The target was a holo-ACP synthase from Microbacteriaceae: MGTDRVTQREVQVRVGCDVQSIIDIREGLVDFGDRYLRRILSDAERASIVGDVTDASVVRYTAGRFAAKEAVFKILRWGPEQAFGWPDIEILADTVGAPTVRLTAPAEALALGEGIEEISVSISHATPFAFAVATALVATRRSAAVGSGVDE

The starting design was a 72-residue minibinder: SIREYPKAIWYLAMAHKGKKHTEEEKQEILNRFRPILRKLFRELDPEISEDDLRKDVETAAWILWKGVEKPQ

Predicted structure:
């Protein structure tokens, strides 16, 4: 076969991070209750909440998830033209309790269009803040051929 | 189009982000968010009750304000 075209796949790492005030989260929960939660957390994320929405554990959980969602938004390079929000970036615990990222259909479409292959998050708390870091692998495909027909 | 309301909110928020605000300035900014949010939520749910609409607008405005207030 005389074709000597080689398609090379390049991958870049993208990073996003965010800090949330646990005090601000508590104020939102005290002032607005479940309406506050529903604007930030998906149904799946809210299903794991047990007890009063103002309990310290719920406040910390919400703060960590909010920070993670914001970090992922930076990975996605989200803008106001996008028709999805915080609940569309789900931060779900795996079988050992580590956070994982699940995107709903509109968020997943943006990620696919950006060449984002994998998003990971880590969440940490240091009172009075919650911190999250998100990383992603981004495929950059070279559309132009590398190398021309050199064989002859 | 309905996409105009989220864009207007975004640019309004960005114009004020990272600045110190007096309580009076905070209320002025919130008062600019509220009518845009009200129009957006009414268009998304034309059957929304006035009470639910008011509560949704206040909740969303507060969340947006906290984003504006947050240091860069």
């Amino acid at each position: 076969m005389g074709t000597d075209r080689v398609t090379q796949r390049e991958v870049q790492v993208r990073v996003g991070c965010d800090v949330q005030s646990i005090i601000d989260i508590r104020e939102g929960l005290v002032d607005f209750g479940d309406r506050y939660l529903r604007r930030i957390l998906s149904d799946a994320e809210r299903a794991s909440i047990v007890g009063d929405v103002t309990d310290a554990s719920v406040v910390r959980y919400t703060a960590g998830r909010f920070a993670a969602k914001e970090a992922v938004f930076k990975i996605l390079r989200w803008g106001p033209e996008q028709a999805f929000g915080w609940p569309d970036i789900e931060i779900l615990a795996d079988t050992v309790g580590a956070p994982t990222v699940r995107l709903t259909a509109p968020a997943e479409a943006l990620a696919l269009g950006e060449g984002i292959e994998e998003i990971s998050v880590s969440i940490s708390h240091a009172t009075p803040f919650a911190f999250a870091v998100a990383t992603a692998l981004v495929a950059t495909r070279r559309s132009a051929a590398v190398g021309s027909g050199v064989d002859e | 189009s309905i996409r105009e309301y989220p864009k207007a909110i975004w640019y309004l928020a960005m114009a004020h982000k990272g600045k110190k605000h007096t309580e009076e300035e905070k209320q002025e900014i919130l008062n600019r968010f509220r009518p845009i949010l009200r129009k957006l939520f009414r268009e998304l749910d034309p059957e929304i009750s006035e009470d639910d609409l008011r509560k949704d607008v206040e909740t969303a405005a507060w969340i947006l304000w906290k984003g504006v207030e947050k240091p860069q």

The site on the target had a helical portion, including D24, E27, G28, F32, R35, Y36, R39 and W86. On its flanks were a strand bearing D18 and V19, and a loop running from W78 to F84. The binder laid its third helix across the helical portion, met the loop with its first helix, and reached the strand with K70, near its tail.

Every structure and binding outcome here came from computation, with nothing measured experimentally. Each trial mutated the incumbent, the best design up to that point, and was compared with it.

## Trial 1

The binder received R3->Y, K7->M and W62->V, and predicted affinity was far lower. No reliable pose emerged. In the incumbent, R3 and K7 met the target's loop, while W62 lay over target E27, G28, F32 and Y36. Valine was probably too small to cover that surface, although the first-helix mutations could also have contributed.

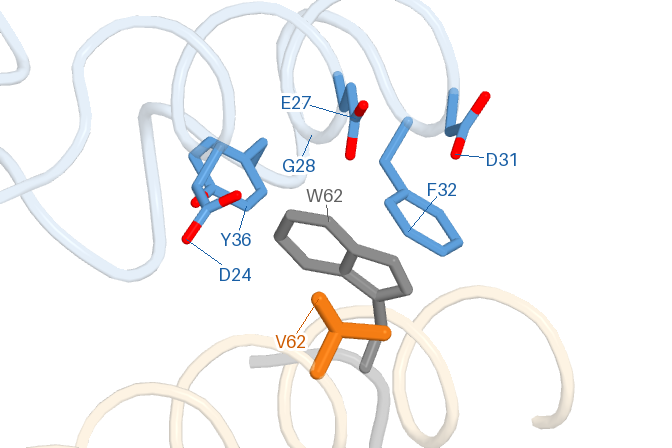
Binder W62->V near target E27, G28, F32 and Y36, with the old side chain gray, the new one orange and target residues blue. Each close-up shows one of several predicted models, with close polar atoms joined by dashes; the discussion ignores those that don't recur across predictions.

## Trial 2

With K55->R, E58->I and I63->T, the design ranked far lower. Its placement was uncertain, so only the old contacts offered clues. Binder I63 had nestled against target Y36, R39 and W86, a largely hydrophobic setting that might suit a small, polar threonine poorly. Arginine at binder position 55 also preserved a positive charge that had sat near target R35.

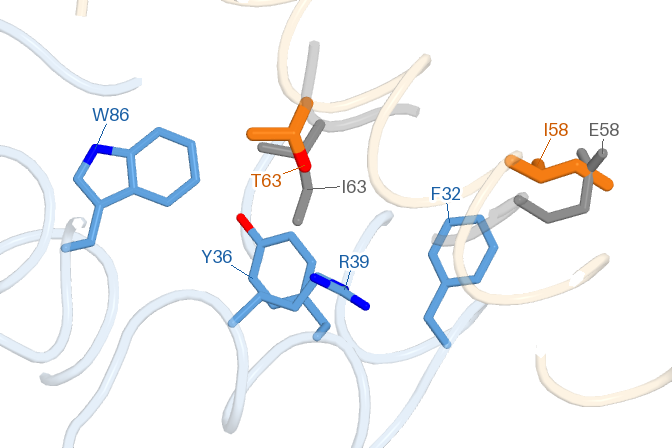
Binder I63->T and E58->I, overlaid on the earlier pose, with target F32, Y36, R39 and W86.

## Trial 3

P6->Y, W10->Y and W62->Y left predicted affinity about the same. Binder Y62 covered the surface tryptophan had, and added hydrogen bonds to the backbone of target D24 and G28. Y10 kept its predecessor's contacts with target W78 and P80. Y6 settled against target A83 as binder R3 withdrew from it. The tyrosines were tolerated together, but the starting design stayed.

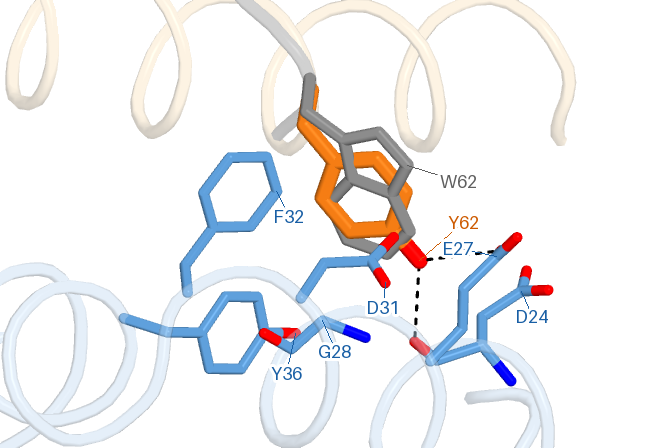
Binder W62->Y beside target D24, E27, G28, F32 and Y36.

## Trial 4

The combination R3->G, T59->A and I63->M ranked lower. Binder T59 had touched target F32, R35, Y36 and R39, whereas alanine reached only F32. Glycine gave up R3's hydrogen bond to the target's Q82 backbone. M63 retained the isoleucine's contacts and extended to target I40, but the losses elsewhere may have outweighed that.

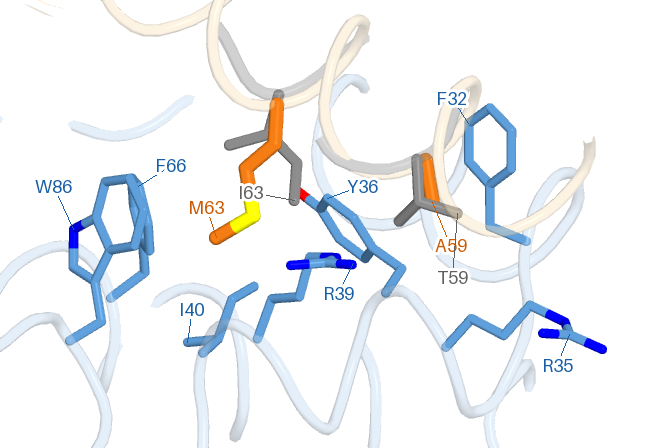
Binder I63->M and T59->A among target F32, R35, Y36, R39, I40 and W86.

## Trial 5

After P6->A, D52->Y and K70->P, predicted affinity was much lower, and the complex could not be modelled with confidence. Binder D52 had formed a salt bridge with target R35. K70 had formed one with target D18, while hydrogen-bonding to the V19 backbone. Neither replacement carried a charge, so lost electrostatic pairing was a plausible cause.

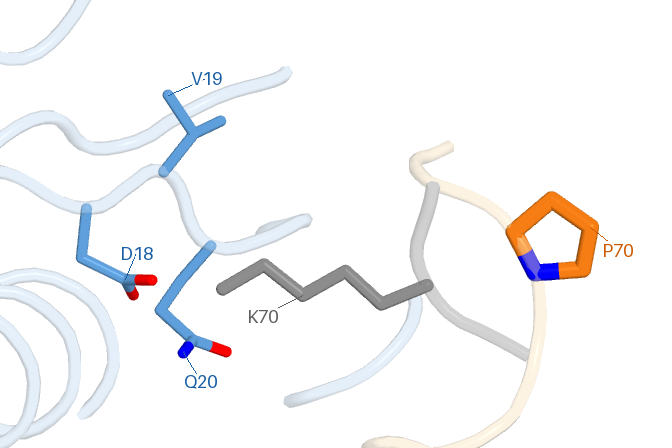
Binder K70->P, superimposed on the earlier pose, with target D18, V19 and Q20.

## Trial 6

E58->R, A60->R and I63->L, all in the third helix, ranked far lower. There was no trustworthy pose to inspect. Binder A60 had rested against target R39, so an arginine there risked repulsion. Leucine preserved the greasiness of position 63 but moved its branch point, possibly spoiling the fit against target Y36 and W86.

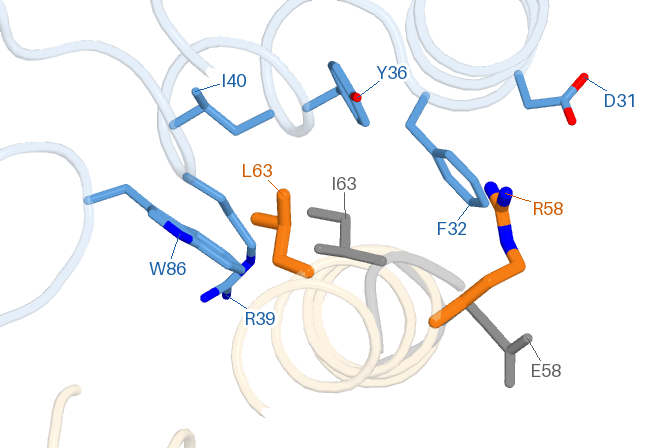
Binder I63->L and E58->R, placed on the earlier pose, near target F32, Y36, R39 and W86.

## Trial 7

Predicted affinity was lower with R3->I, K7->R and I63->V. Binder V63, a carbon short of isoleucine, still met target Y36 and W86 but no longer R39. In the first helix, I3 lacked the hydrogen bond to target Q82, and R7 merely grazed target P80 and E81. Several small losses may have added up.

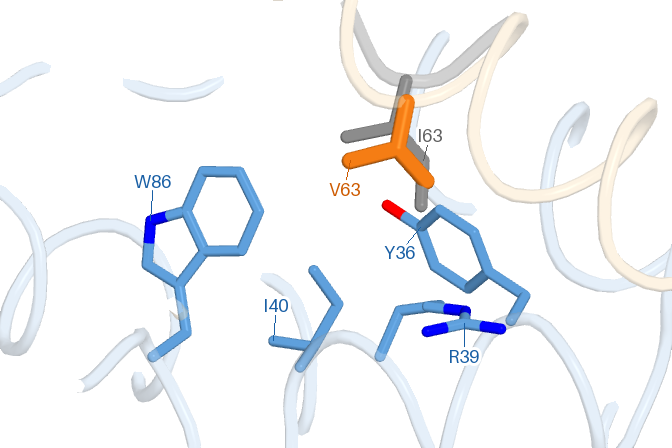
Binder I63->V facing target Y36, R39, I40 and W86.

## Trial 8

A design carrying R3->L, K7->Y and A60->S ranked about level with the incumbent. Binder Y7 took over the lysine's packing on target P80 and E81, and S60 hydrogen-bonded to target R39. L3 lost the bond to target Q82, and binder W10 slipped off target W78. Evidently R3's hydrogen bond was dispensable in this combination. None of the mutations was kept.

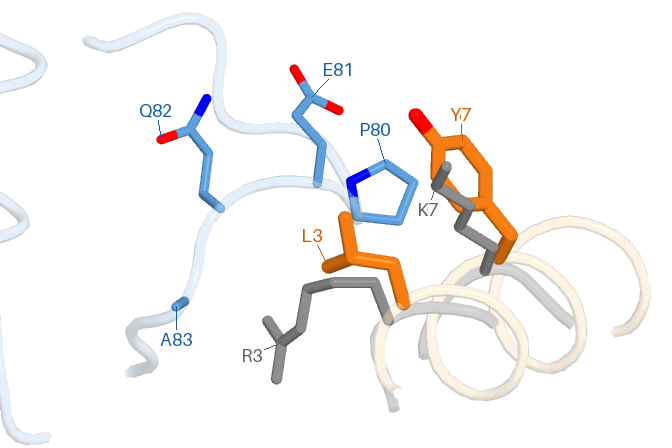
Binder K7->Y and R3->L alongside target P80, E81, Q82 and A83.

## Trial 9

R3->A, D52->Q and K70->E gave far lower predicted affinity, with no dependable pose. Glutamine removed the binder charge that had paired with target R35, and glutamate put an acid where lysine had met target D18. Since R3 had already been replaced without a net penalty, these charge changes were the likelier explanation.

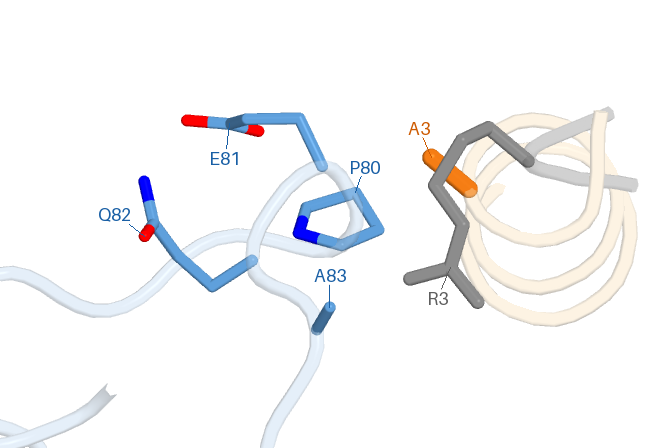
Binder R3->A, overlaid on the earlier pose, with target P80, E81, Q82 and A83.

## Trial 10

The mutations D56->I, W62->H and K70->R ranked much lower. The binder's position remained unresolved. Its D56 had paired with target R35 and R39, which isoleucine could not do, and histidine offered a smaller, more polar ring to target F32 and Y36. Arginine conserved the charge at binder position 70, but its own effect could not be separated.

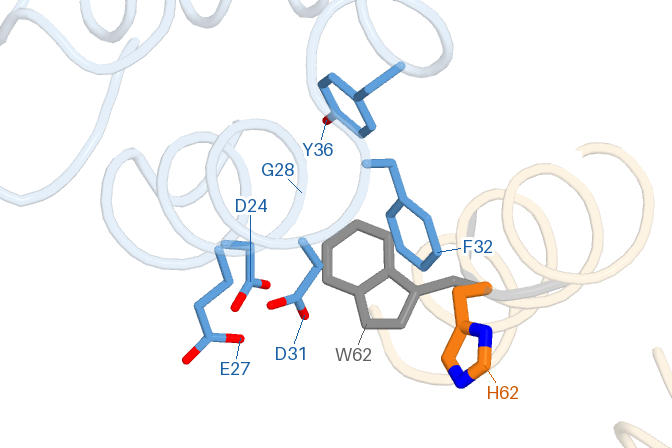
Binder W62->H, superimposed on the earlier pose, near target E27, G28, F32 and Y36.

## Trial 11

With P6->A, D56->S and E58->Y, predicted affinity was far lower, and no convincing complex formed in the model. Binder P6 and E58 had only brushed the target, whereas D56 had bridged its R35 and R39. That pointed toward the missing acid, though a bulky tyrosine near target F32 might also have interfered.

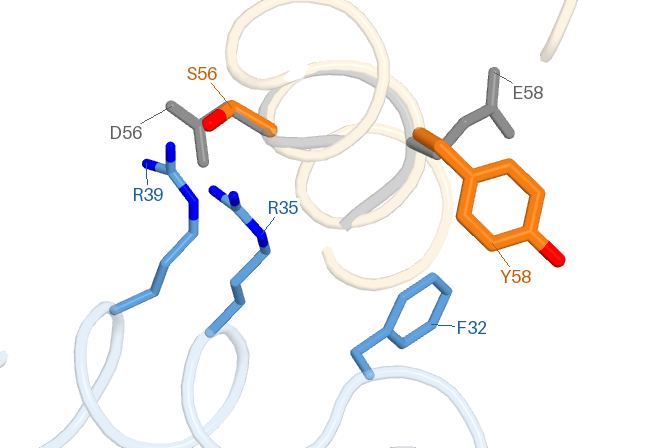
Binder D56->S and E58->Y, placed on the earlier pose, with target F32, R35 and R39.

## Trial 12

R3->T, T59->E and W62->F together ranked far lower. The pose was too uncertain to read. Binder T59 had been tucked between the target's F32, Y36 and neighboring arginines, where glutamate may have been too long or too costly to bury, despite its complementary charge. Phenylalanine kept a ring at binder position 62 but had no hydrogen-bonding group.

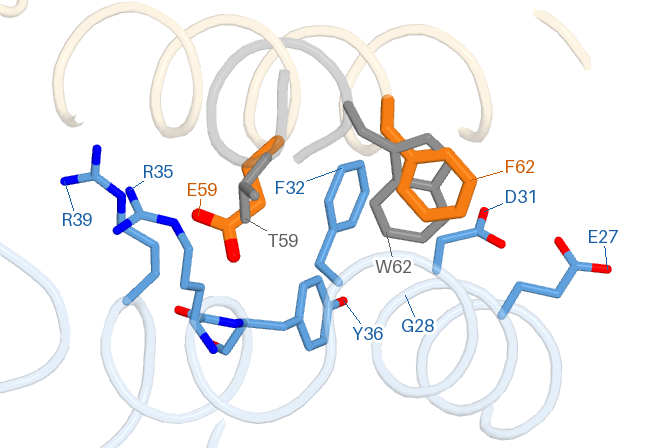
Binder W62->F and T59->E near target E27, F32, R35, Y36 and R39.

## Trial 13

For P6->K, A60->M and W62->Y, predicted affinity was far higher, and this design became the incumbent. Binder A60 had touched only target R39, but methionine reached F84 and W86 as well. K6 lay against target A83 and F84, and binder I9 and L37 also closed onto F84. Y62 kept the aromatic packing while hydrogen-bonding to target E27 and the D24 backbone.

Y62 had also appeared in trial 3 without a net gain. Enclosing the target's F84 ring therefore seemed the likelier source of improvement, though no mutation was tested alone.

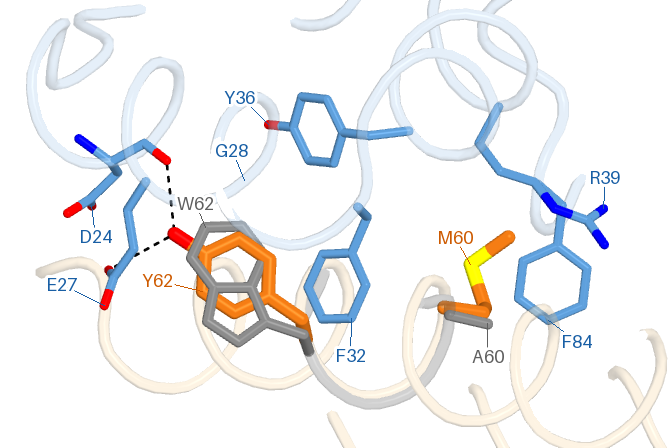
Binder W62->Y and A60->M with target D24, E27, F32, Y36, R39 and F84.

## Trial 14

On the new incumbent, K6->F, M60->E and K70->R ranked far lower. Binder E60 gained a salt bridge to target R39 but abandoned F84 and W86. Binder F6, I9, L37 and L40 all lost hold of target F84, and R70 made neither the D18 salt bridge nor the V19 hydrogen bond. A new charge pair apparently could not repay those losses.

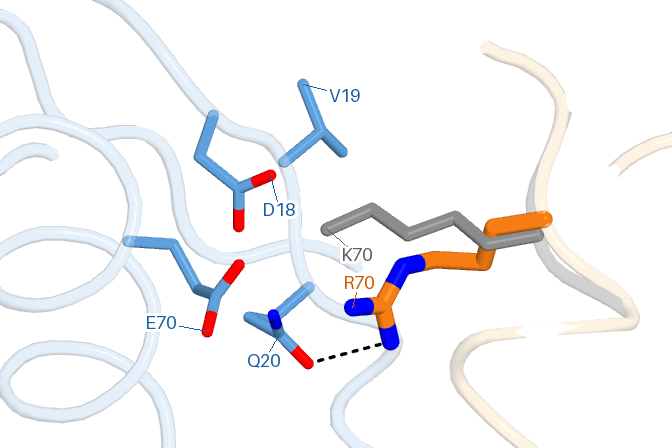
Binder K70->R near target D18, V19, Q20 and E70.

## Trial 15

Predicted affinity was essentially unchanged by S1->G, Y11->N and H16->N. These positions, at the binder's amino terminus and in its first helix, had no sustained contact with the target before or after, consistent with the flat result. The incumbent stood.

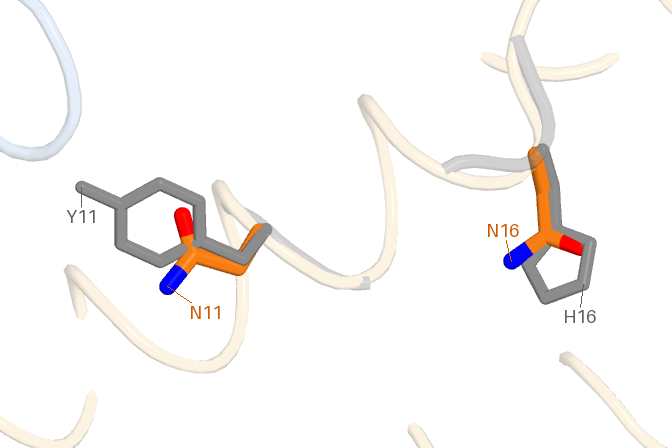
Binder Y11->N and H16->N, with no target residue near enough to draw.

## Trial 16

The variant with K6->R, Y62->E and L64->R ranked much lower. Binder E62 touched only target F32, losing the tyrosine's hydrogen bonds and bringing an acid toward the target's acidic D24 and E27. R64 gave up leucine's contact with target F84, from which binder L37 and M60 also parted. R6 kept the lysine's contacts, making it the least likely culprit.

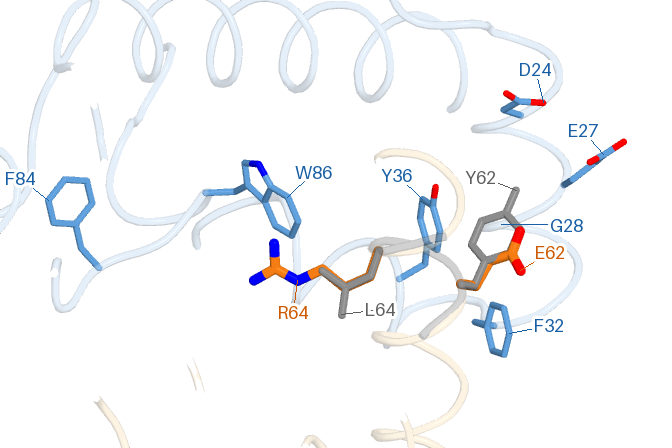
Binder Y62->E and L64->R with target D24, E27, F32, Y36, F84 and W86.

## Trial 17

Y11->N, P35->G and L44->E ranked higher, and all were carried into a new incumbent. None of these binder positions steadily touched the target, before or after, and binder D56 even lost its salt bridge to target R39, so the contacts did not explain the gain. N11 had featured in the neutral trial 15, which hinted at an indirect effect of the second-helix mutations.

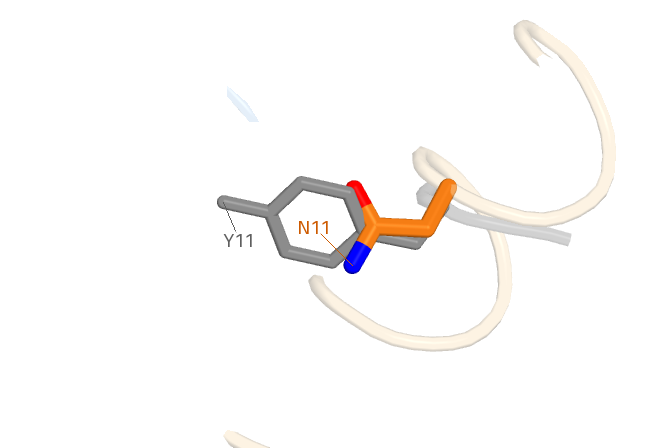
Binder Y11->N, with no target residue within drawing range.

## Trial 18

With K6->F, L40->A and K70->N, predicted affinity was far lower. Binder F6 left target A83 and F84 and only skimmed P80, while A40 no longer reached F84. N70 kept the hydrogen bond to the target's V19 backbone but lost the salt bridge to D18. Thinner packing and the missing charge could both have mattered, and the incumbent remained.

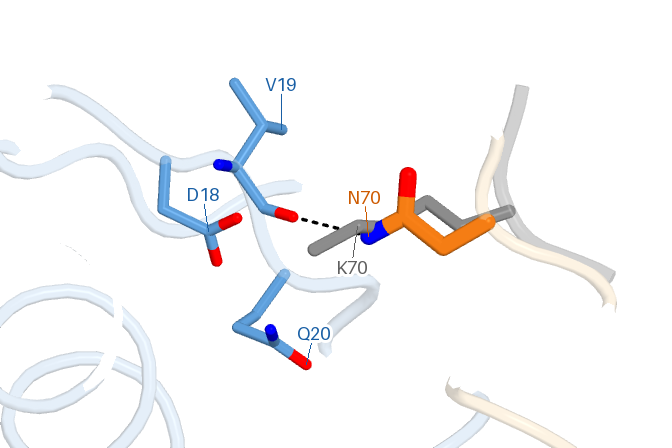
Binder K70->N beside target D18, V19 and Q20.

## The final design

The best design overall came from trial 17: SIREYKKAIWNLAMAHKGKKHTEEEKQEILNRFRGILRKLFREEDPEISEDDLRKDVETMAYILWKGVEKPQ

It carried P6->K, Y11->N, P35->G, L44->E, A60->M and W62->Y. Its predicted affinity was far higher than the starting design's, and its interface was modelled with confidence.

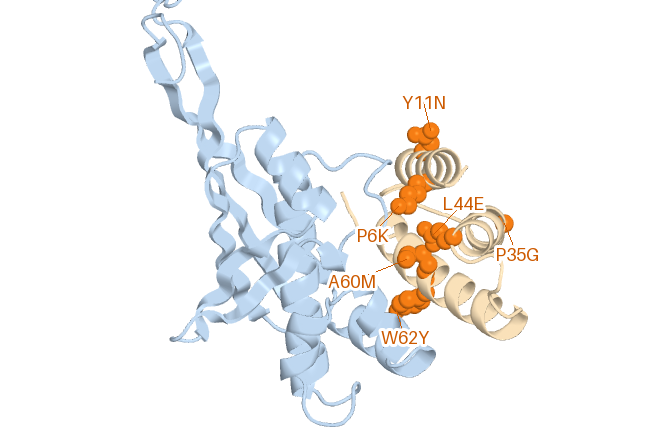
The final complex, with the target pale blue, the binder pale orange and side chains differing from the start as orange spheres.

## What the target wanted

The predictions favored a nonpolar enclosure for target F84, built from binder M60, I9, L37, L40, L64 and the hydrocarbon stem of K6. Over target G28, F32 and Y36, they favored a large aromatic residue at position 62 that could also hydrogen-bond, with tyrosine in the best design. Compact T59 and hydrophobic I63 completed the center, and every variant replacing either ranked lower.

Around this core, the predictions favored acids at binder positions 52 and 56 facing target R35, and lysine at 70 facing target D18. Positions 3 and 7 appeared more forgiving.

The changes to avoid were charged residues at binder positions 60 and 64, small or acidic ones at 62, phenylalanine at 6, and removal of those salt bridges. Because mutations always came in groups, each of these preferences remained an inference.